Q: The target is an ArnR1-like winged helix-turn-helix domain-containing protein from the TACK group, possibly just one domain of it. Its sequence is: MVETEERFIRSHRSQIDIIADVLRETAGGAKKTQIMYGCNLSFRQLQTYLSLLLDRGLLRKVSEKEKGRDPRFFKTTSKGQSLLRAYDRLKGLMTA

The binder is a nanobody, numbered sequentially along its chain, and starts as: QVQLVESGGGSVQAGGSLRLSCAASGVTSSISDMGWFRQAPGKQREFVAAIEVGGGDTYYADSVKGRFTITRDNAKNTMYLQMDSLKPEDTAVYYCNAMVSPSRFSSYRYWGQGTQVTVSS

Predicted structure:
């Protein structure tokens, strides 16, 4: 039971697990490459999740008034932070 | 699995050039991207450049744009980093890496041993 759960988590991340990883990585802002590296994503996966998270308002691009920052910067929104907190509560109940 | 071997590091004076190579071997058919990171003494490891294997799209850190060029020879499974107009701030150990994605359920990032680049003023 416990080994099966650990193996499942380590071997395969669900979509929600990857979403949480990205939202956590981008809490202080991150570039595409920081997200790829920090979340262990391929370039194709990165494109898929960025599109999804931007579309759902969980992530935002850095605005133009944050000049000097690469427009490729992404930051977790308030909605994204709420989702991440809910995910952490759920994972806490499932992994004890 | 995949092994990565860097070469081409060395010492050069400011304004000079070096070309790094990263040869990938093993089960290389599932490599989806390759790239370079560097780490200077007392600093965090930082992204330098990356290249997507399929589409050939490239990405660069702002600090190296216009001076460094990443390319890949698909036939040899070898990635190159041409470093021009080198500055003392470029002094670091350079690490190549490759993402291997054999299925939508598995992704592993492999790292080379690092090669030293030293730029004297």
């Amino acid at each position: 039971m416990v080994e099966t759960e650990e193996r499942f988590i380590r071997s395969h991340r669900s979509q929600i697990d990857i979403i949480a990883d990205v939202l956590r990585e981008t809490a202080g802002g991150a570039k595409k490459t920081q997200i790829m590296y920090g979340c262990n994503l391929s370039f194709r996966q990165l494109q898929t999740y960025l599109s999804l998270l931007l579309d759902r308002g969980l992530l935002r691009k850095v605005s133009e008034k944050e000049k000097g920052r690469d427009p490729r910067f992404f930051k977790t929104t308030s909605k994204g932070q709420s989702l991440l907190r809910a995910y952490d509560r759920l994972k806490g109940l499932m992994t004890a | 699995q995949v092994q990565l071997v860097e070469s081409g590091g060395g010492s050069v004076q400011a304004g000079g050039s070096l070309r790094l190579s990263c040869a990938a071997s093993g089960v290389t058919s599932s490599i989806s991207d390759m790239g370079w990171f560097r780490q200077a003494p007392g600093k965090q490891r930082e992204f330098v450049a990356a290249i997507e294997v399929g589409g050939g799209d490239t990405y660069y850190a702002d600090s190296v744009k216009g001076r460094f060029t990443i390319t890949r020879d698909n036939a040899k499974n070898t990635m190159y980093l041409q470093m021009d107009s080198l500055k003392p701030e470029d002094t670091a150990v350079y690490y190549c890496n490759a993402m291997v994605s054999p299925s939508r359920f598995s992704s592993y990032r492999y790292w080379g041993q690092g090669t030293q680049v030293t730029v004297s003023s």

Where does it sit?

A: It covers the target's helical residues Thr33, Tyr37 and Phe43, the loop from Asn40 to Ser42, and His12. The binder's framework residues Phe37, Phe47 and Trp111 lie against Thr33 or Tyr37, its CDR2 meets Phe43, and its CDR3 reaches the loop and His12. Every structure and outcome here is a computational prediction, untested by experiment. Each trial alters the template, meaning the best design so far.

Q: What does p.Phe105Tyr/p.Arg109Phe do in CDR3?

A: It ranks far lower and cannot be placed with confidence. In the template, Phe105 rests on the target's His12, while Arg109 lies against target Tyr37 and hydrogen bonds to the backbone of Leu41. Phenylalanine cannot make that bond, a plausible cost, though either change could be responsible.

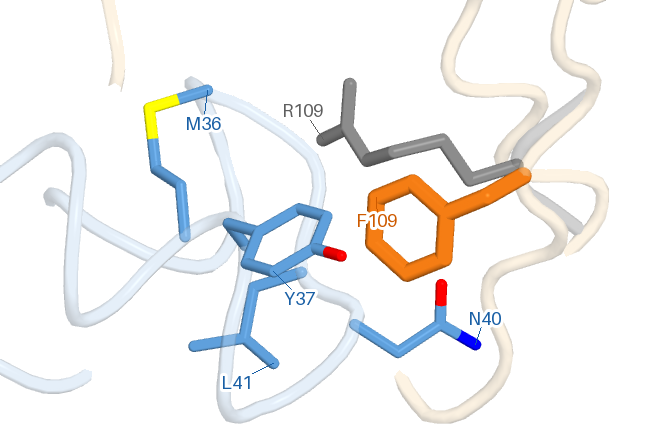
The change p.Arg109Phe is overlaid on the earlier pose near target Tyr37 and Leu41, with the old side chain gray, the new one orange and target residues blue. Each close-up shows one of several predicted models, with close polar atoms joined by dashes; the description keeps to bonds found in a majority of the models.

Q: And p.Met99Arg, also in CDR3?

A: Predicted affinity is much lower, and no reliable pose emerges. Met99 fits against the target's Asn40, Leu41 and Ser42. A longer, charged side chain may be hard to accommodate there with the rest of the loop unchanged.

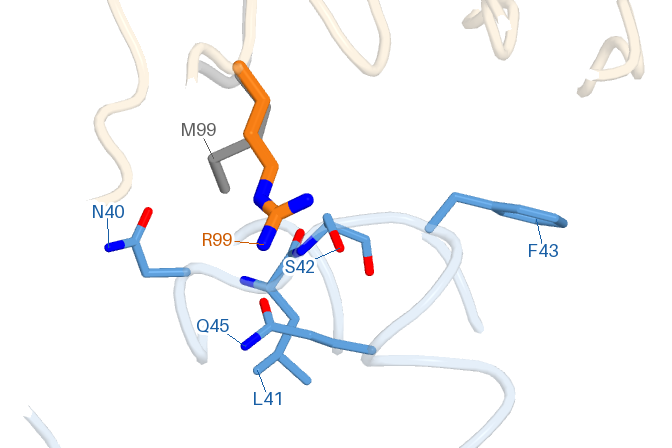
Here p.Met99Arg is laid onto the earlier pose beside target Asn40, Leu41 and Ser42.

Q: What about p.Met99Arg/p.Arg104Glu?

A: The pair ranks about level with the template, which stays. In a shifted pose, Arg99 hydrogen bonds to the target's Gln45 and Asn40 backbone. Arg104 only grazed Gln45, and Glu104 has no lasting contact. The glutamate thus offsets the penalty of Arg99, perhaps by tempering the loop's positive charge.

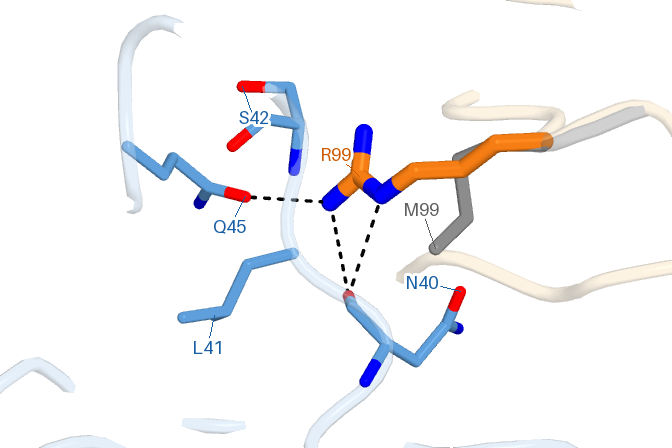
Target Asn40, Leu41, Ser42 and Gln45 surround p.Met99Arg, with the old binder laid onto the new pose.

Q: How does p.Ser32Asp/p.Ser106Thr fare?

A: It ranks higher and becomes the template. In CDR1, Asp32 settles against the target's Ser42, which serine only brushed. In CDR3, Thr106 gives up serine's faint contact with target His12. The binder's Tyr59 gains contact with target Thr33, while its Ser107 loses a backbone hydrogen bond to Asn40. Closer packing may help, but the changes' effects cannot be separated.

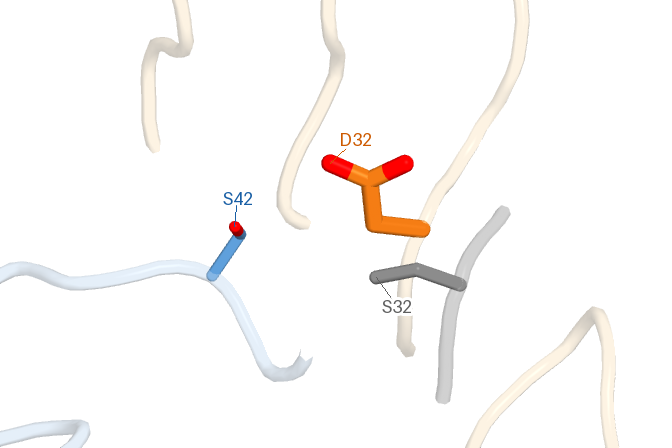
The change p.Ser32Asp is shown beside target Ser42.

Q: What happens with p.Asn97Val in CDR3?

A: Predicted affinity is essentially unchanged, so the template stays. Valine offers a nonpolar surface to target Tyr37, which asparagine hardly reached. The pose shifts, adding hydrogen bonds from the binder to Phe43, His12 and Ser11. The contacts do not explain why this brings no gain.

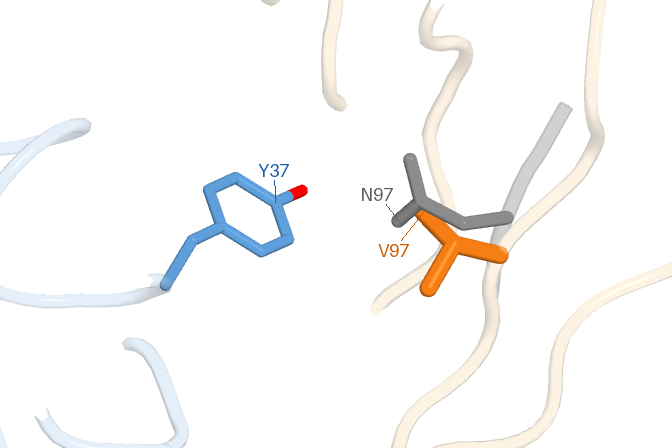
Target Tyr37 is drawn with p.Asn97Val.

Q: And p.Asp33Tyr/p.Tyr108Asn?

A: This variant ranks far worse, with no dependable pose. Asp33 in CDR1 lay against target Phe43, and Tyr108 in CDR3 against target Arg7. Added bulk could crowd the first contact, and a smaller side chain could weaken the second.

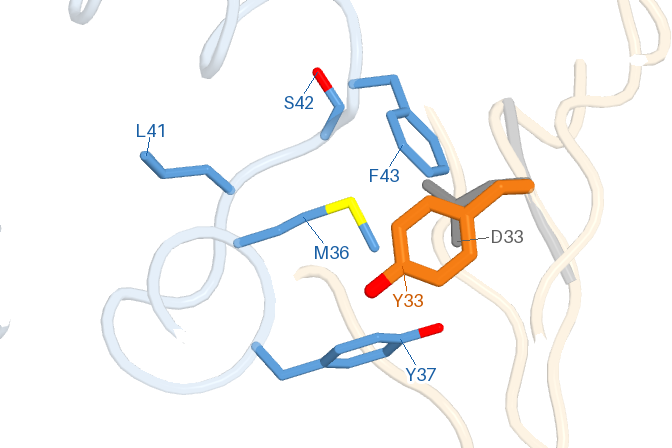
An overlay on the earlier pose shows p.Asp33Tyr near target Met36, Tyr37 and Phe43.

Q: What comes of p.Ala50Gln/p.Tyr59Trp in CDR2?

A: It is predicted to bind much more weakly, and its placement is uncertain. Ala50 just reached target Tyr37, and Tyr59 lay against target Thr33 and Phe43. Both replacements are larger, so this helical surface may lack room for one or both.

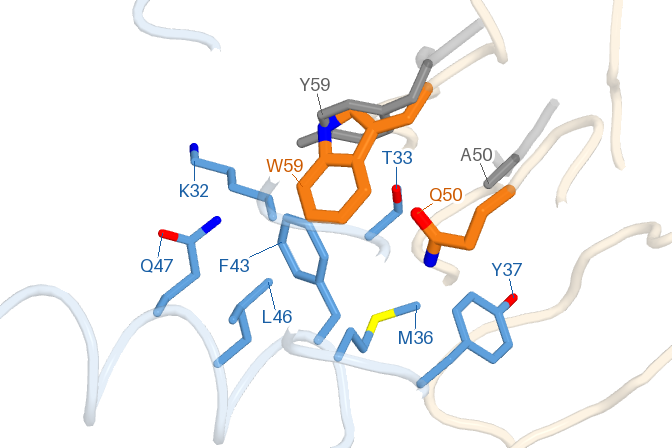
The changes p.Ala50Gln/p.Tyr59Trp appear with target Thr33, Tyr37 and Phe43.

Q: What about p.Asp32Leu/p.Arg109Asp?

A: It ranks lower and is not kept. The binder adopts a different pose, with Leu32 against target Thr33 and Tyr37, where aspartate had met Ser42. Asp109 merely skims target Lys31, having lost arginine's hold on Tyr37 and the Leu41 backbone. Either loss might unseat the binder.

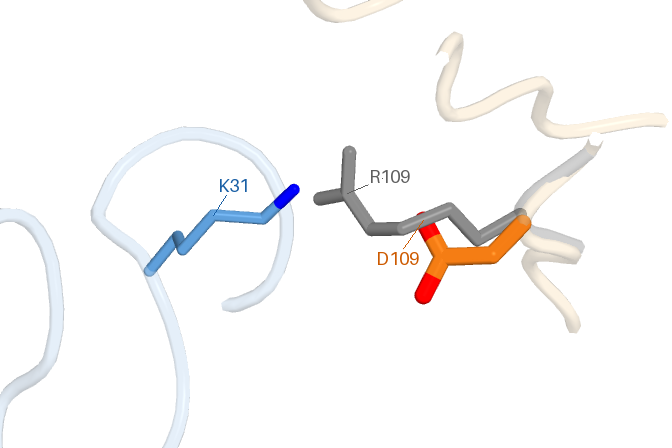
With the old binder laid onto the new pose, p.Arg109Asp is shown near target Lys31.

Q: How does p.Met99Gly do?

A: Predicted affinity is higher, and this is the new template. Glycine abandons methionine's packing along the target loop, keeping only a light touch on Ser42. The pose shifts, however: binder Asp32 now hydrogen bonds to Ser42 and meets Arg44, and binder Asp33 hydrogen bonds to the Phe43 backbone. Removing the side chain seems to let CDR1 seat more closely.

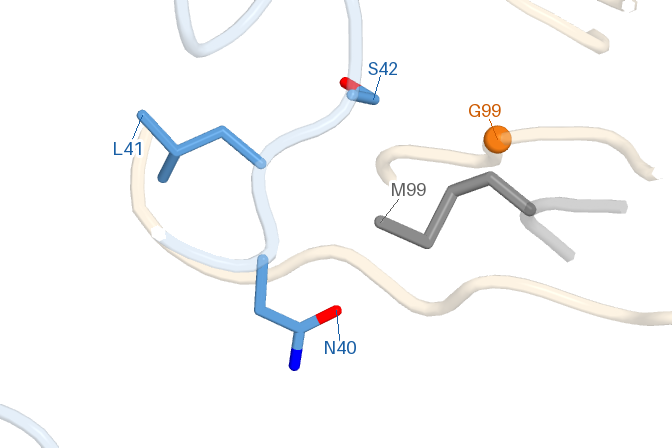
The change p.Met99Gly faces target Asn40, Leu41 and Ser42.

Q: And p.Glu52Asp/p.Arg109Phe?

A: The pair ranks much lower, without a trustworthy pose. Glu52 in CDR2 lay against target Phe43, which the shorter aspartate may not reach. Phe109 again cannot supply arginine's hydrogen bond to the target's Leu41 backbone. That is a recurring suspect, but position 109 has not been changed alone.

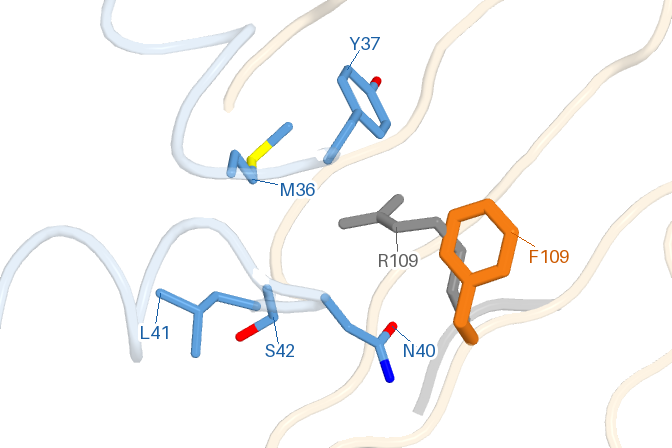
The earlier pose carries an overlay of p.Arg109Phe beside target Tyr37, Asn40 and Leu41.

Q: What does p.Asp33Trp do?

A: Predicted affinity falls sharply, and no pose is convincing. Asp33 nestles against the target's Met36 and Phe43 and hydrogen bonds to the Phe43 backbone. Tryptophan is far bulkier and cannot accept a hydrogen bond as a carboxylate does. Together with the earlier tyrosine variant, this suggests a spot for a small polar residue, despite its hydrophobic neighbors.

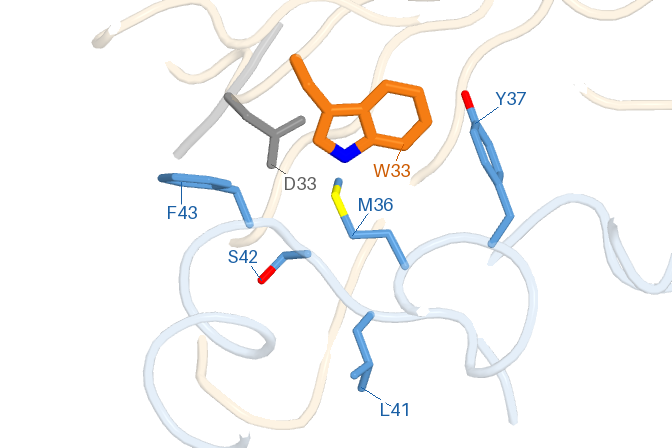
Target Met36, Ser42 and Phe43 are drawn around p.Asp33Trp.

Q: And p.Asp32Lys?

A: It ranks far worse, leaving the pose unresolved. In the template, Asp32 hydrogen bonds to target Ser42 and forms a salt bridge with Arg44. Lysine reverses the charge, probably turning attraction into repulsion.

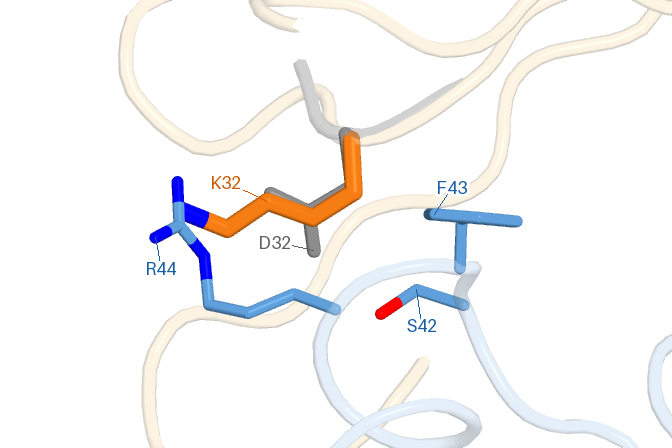
Here p.Asp32Lys is superimposed on the earlier pose near target Ser42 and Arg44.

Q: What about p.Asp32Asn?

A: This is predicted to bind more weakly, so aspartate stays. Asparagine keeps the hydrogen bond to target Ser42 and the packing against Ser42 and Arg44, but loses the salt bridge. New contacts from the binder's Ser101 to Arg44 and Ser107 to Gln45 do not compensate. Since the two side chains are so similar in shape, the negative charge itself appears to matter.

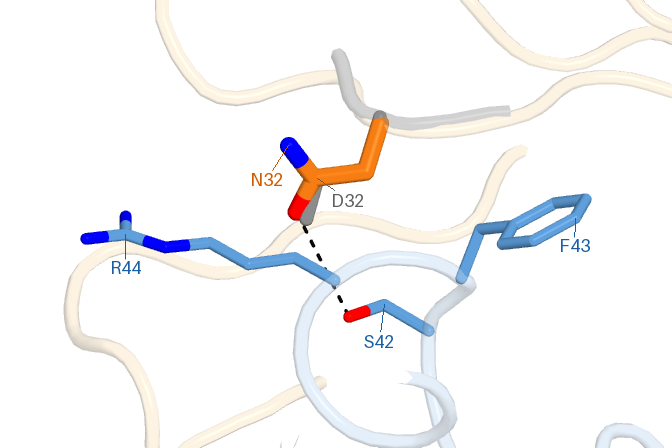
The change p.Asp32Asn appears with target Ser42 and Arg44, the old binder laid onto the new pose.

Q: How does p.Gly35Tyr/p.Thr58Glu turn out?

A: It ranks far lower, and the binder finds no clear position. Gly35 in CDR1 sits at the edge of contact with target Tyr37, while Thr58 in CDR2 has no stable partner on the target. An aromatic ring replacing glycine could well clash, though the glutamate may contribute.

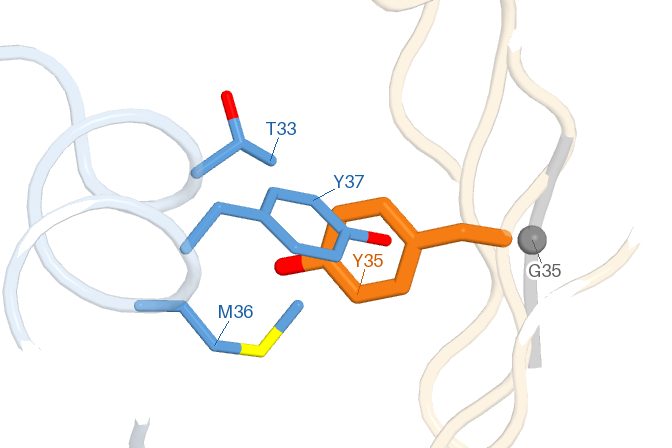
Laid onto the earlier pose, p.Gly35Tyr is shown with target Thr33, Met36 and Tyr37.

Q: And p.Ser30Arg in CDR1?

A: It ranks about the same, and the template is retained. Serine's hydrogen bond to target Arg44 gives way to a pairing of like charges. Elsewhere, binder Tyr59 loses contact with target Lys32, and binder Lys65 is no longer close to the similarly charged target Lys31. These effects may cancel, or position 30 may simply matter little.

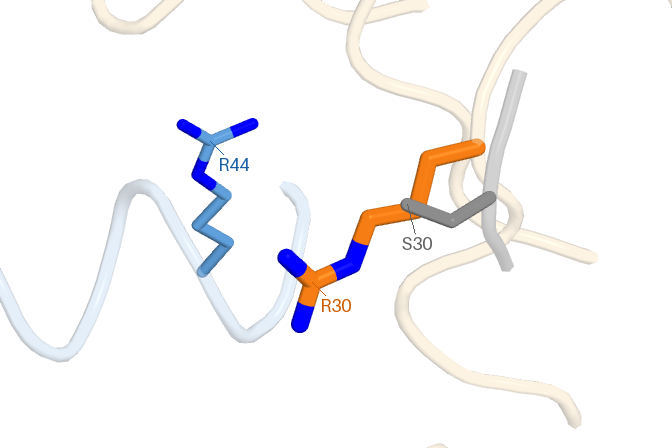
Target Arg44 is shown next to p.Ser30Arg.

Q: What does p.Phe105Gln do?

A: Predicted affinity is much higher, and the change is carried forward. In the template, Phe105 lay against target Gln15 and Tyr49, with its backbone bonded to Gln45. Gln105 instead rests on Arg13 and Ser14, hydrogen bonding to the Arg13 backbone through both its side chain and its own backbone. Nearby, the backbones of binder Ser103 and Arg104 gain bonds to Gln45 and Tyr49 respectively, and Arg104 meets Thr48, although Ser107 loses its bond to Gln45. An amide can pair with exposed backbone as a phenyl ring cannot, which probably helps the CDR3 tip settle.

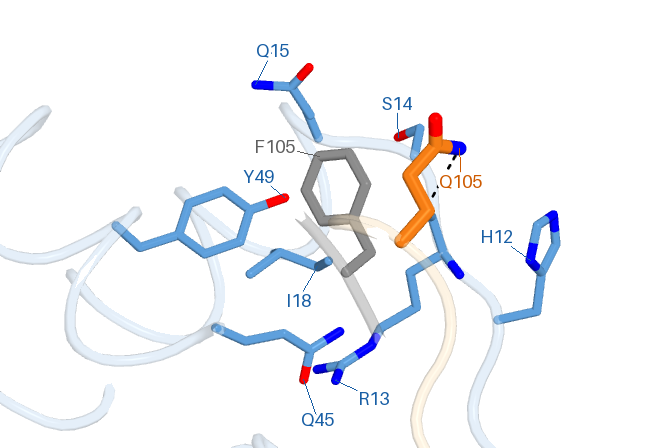
The change p.Phe105Gln is drawn among target Arg13, Ser14, Gln15, Gln45 and Tyr49.

Q: Which design is best overall?

A: It is the one carrying p.Ser32Asp/p.Met99Gly/p.Phe105Gln/p.Ser106Thr, which ranks far higher than the start and has a confidently predicted interface.

Its sequence is: QVQLVESGGGSVQAGGSLRLSCAASGVTSSIDDMGWFRQAPGKQREFVAAIEVGGGDTYYADSVKGRFTITRDNAKNTMYLQMDSLKPEDTAVYYCNAGVSPSRQTSYRYWGQGTQVTVSS

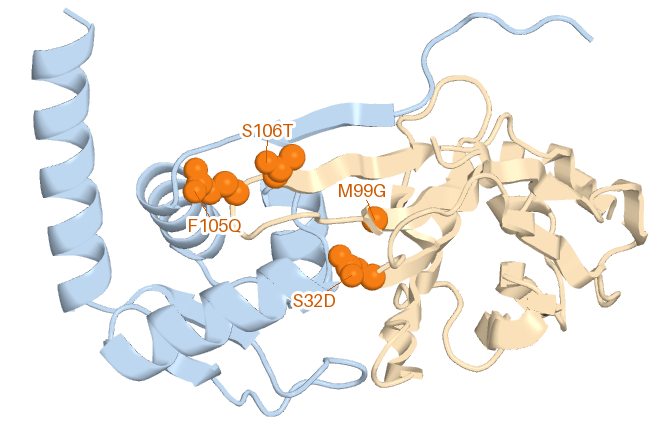
The whole final complex shows the target in pale blue and the binder in pale orange, with side chains that differ from the start as orange spheres.

Q: What does this target want from a binder?

A: The predictions favor a CDR3 that runs along the target's N-terminal strand, with the backbones of binder Gln105, Ser107, Arg109 and Trp111 pairing with target Arg13, Ser11, Ile9 and Arg7. Glutamine is favored over phenylalanine at binder position 105, and glycine over methionine or arginine at 99. In CDR1, they favor a negative charge at 32 for the target's Ser42 and Arg44, and a small hydrogen bond acceptor at 33 for its Phe43 backbone.

The binder's aromatic Phe37, Phe47 and Tyr59 cover the helical patch of target Thr33, Tyr37 and Phe43. Binder Arg109 links that patch to the Leu41 backbone and looks worth keeping, though the evidence comes only from paired changes. The predictions argue against losing or reversing the charge at binder position 32 and against large rings at 33. Less certainly, they also disfavor extra bulk at 35, 50 and 59.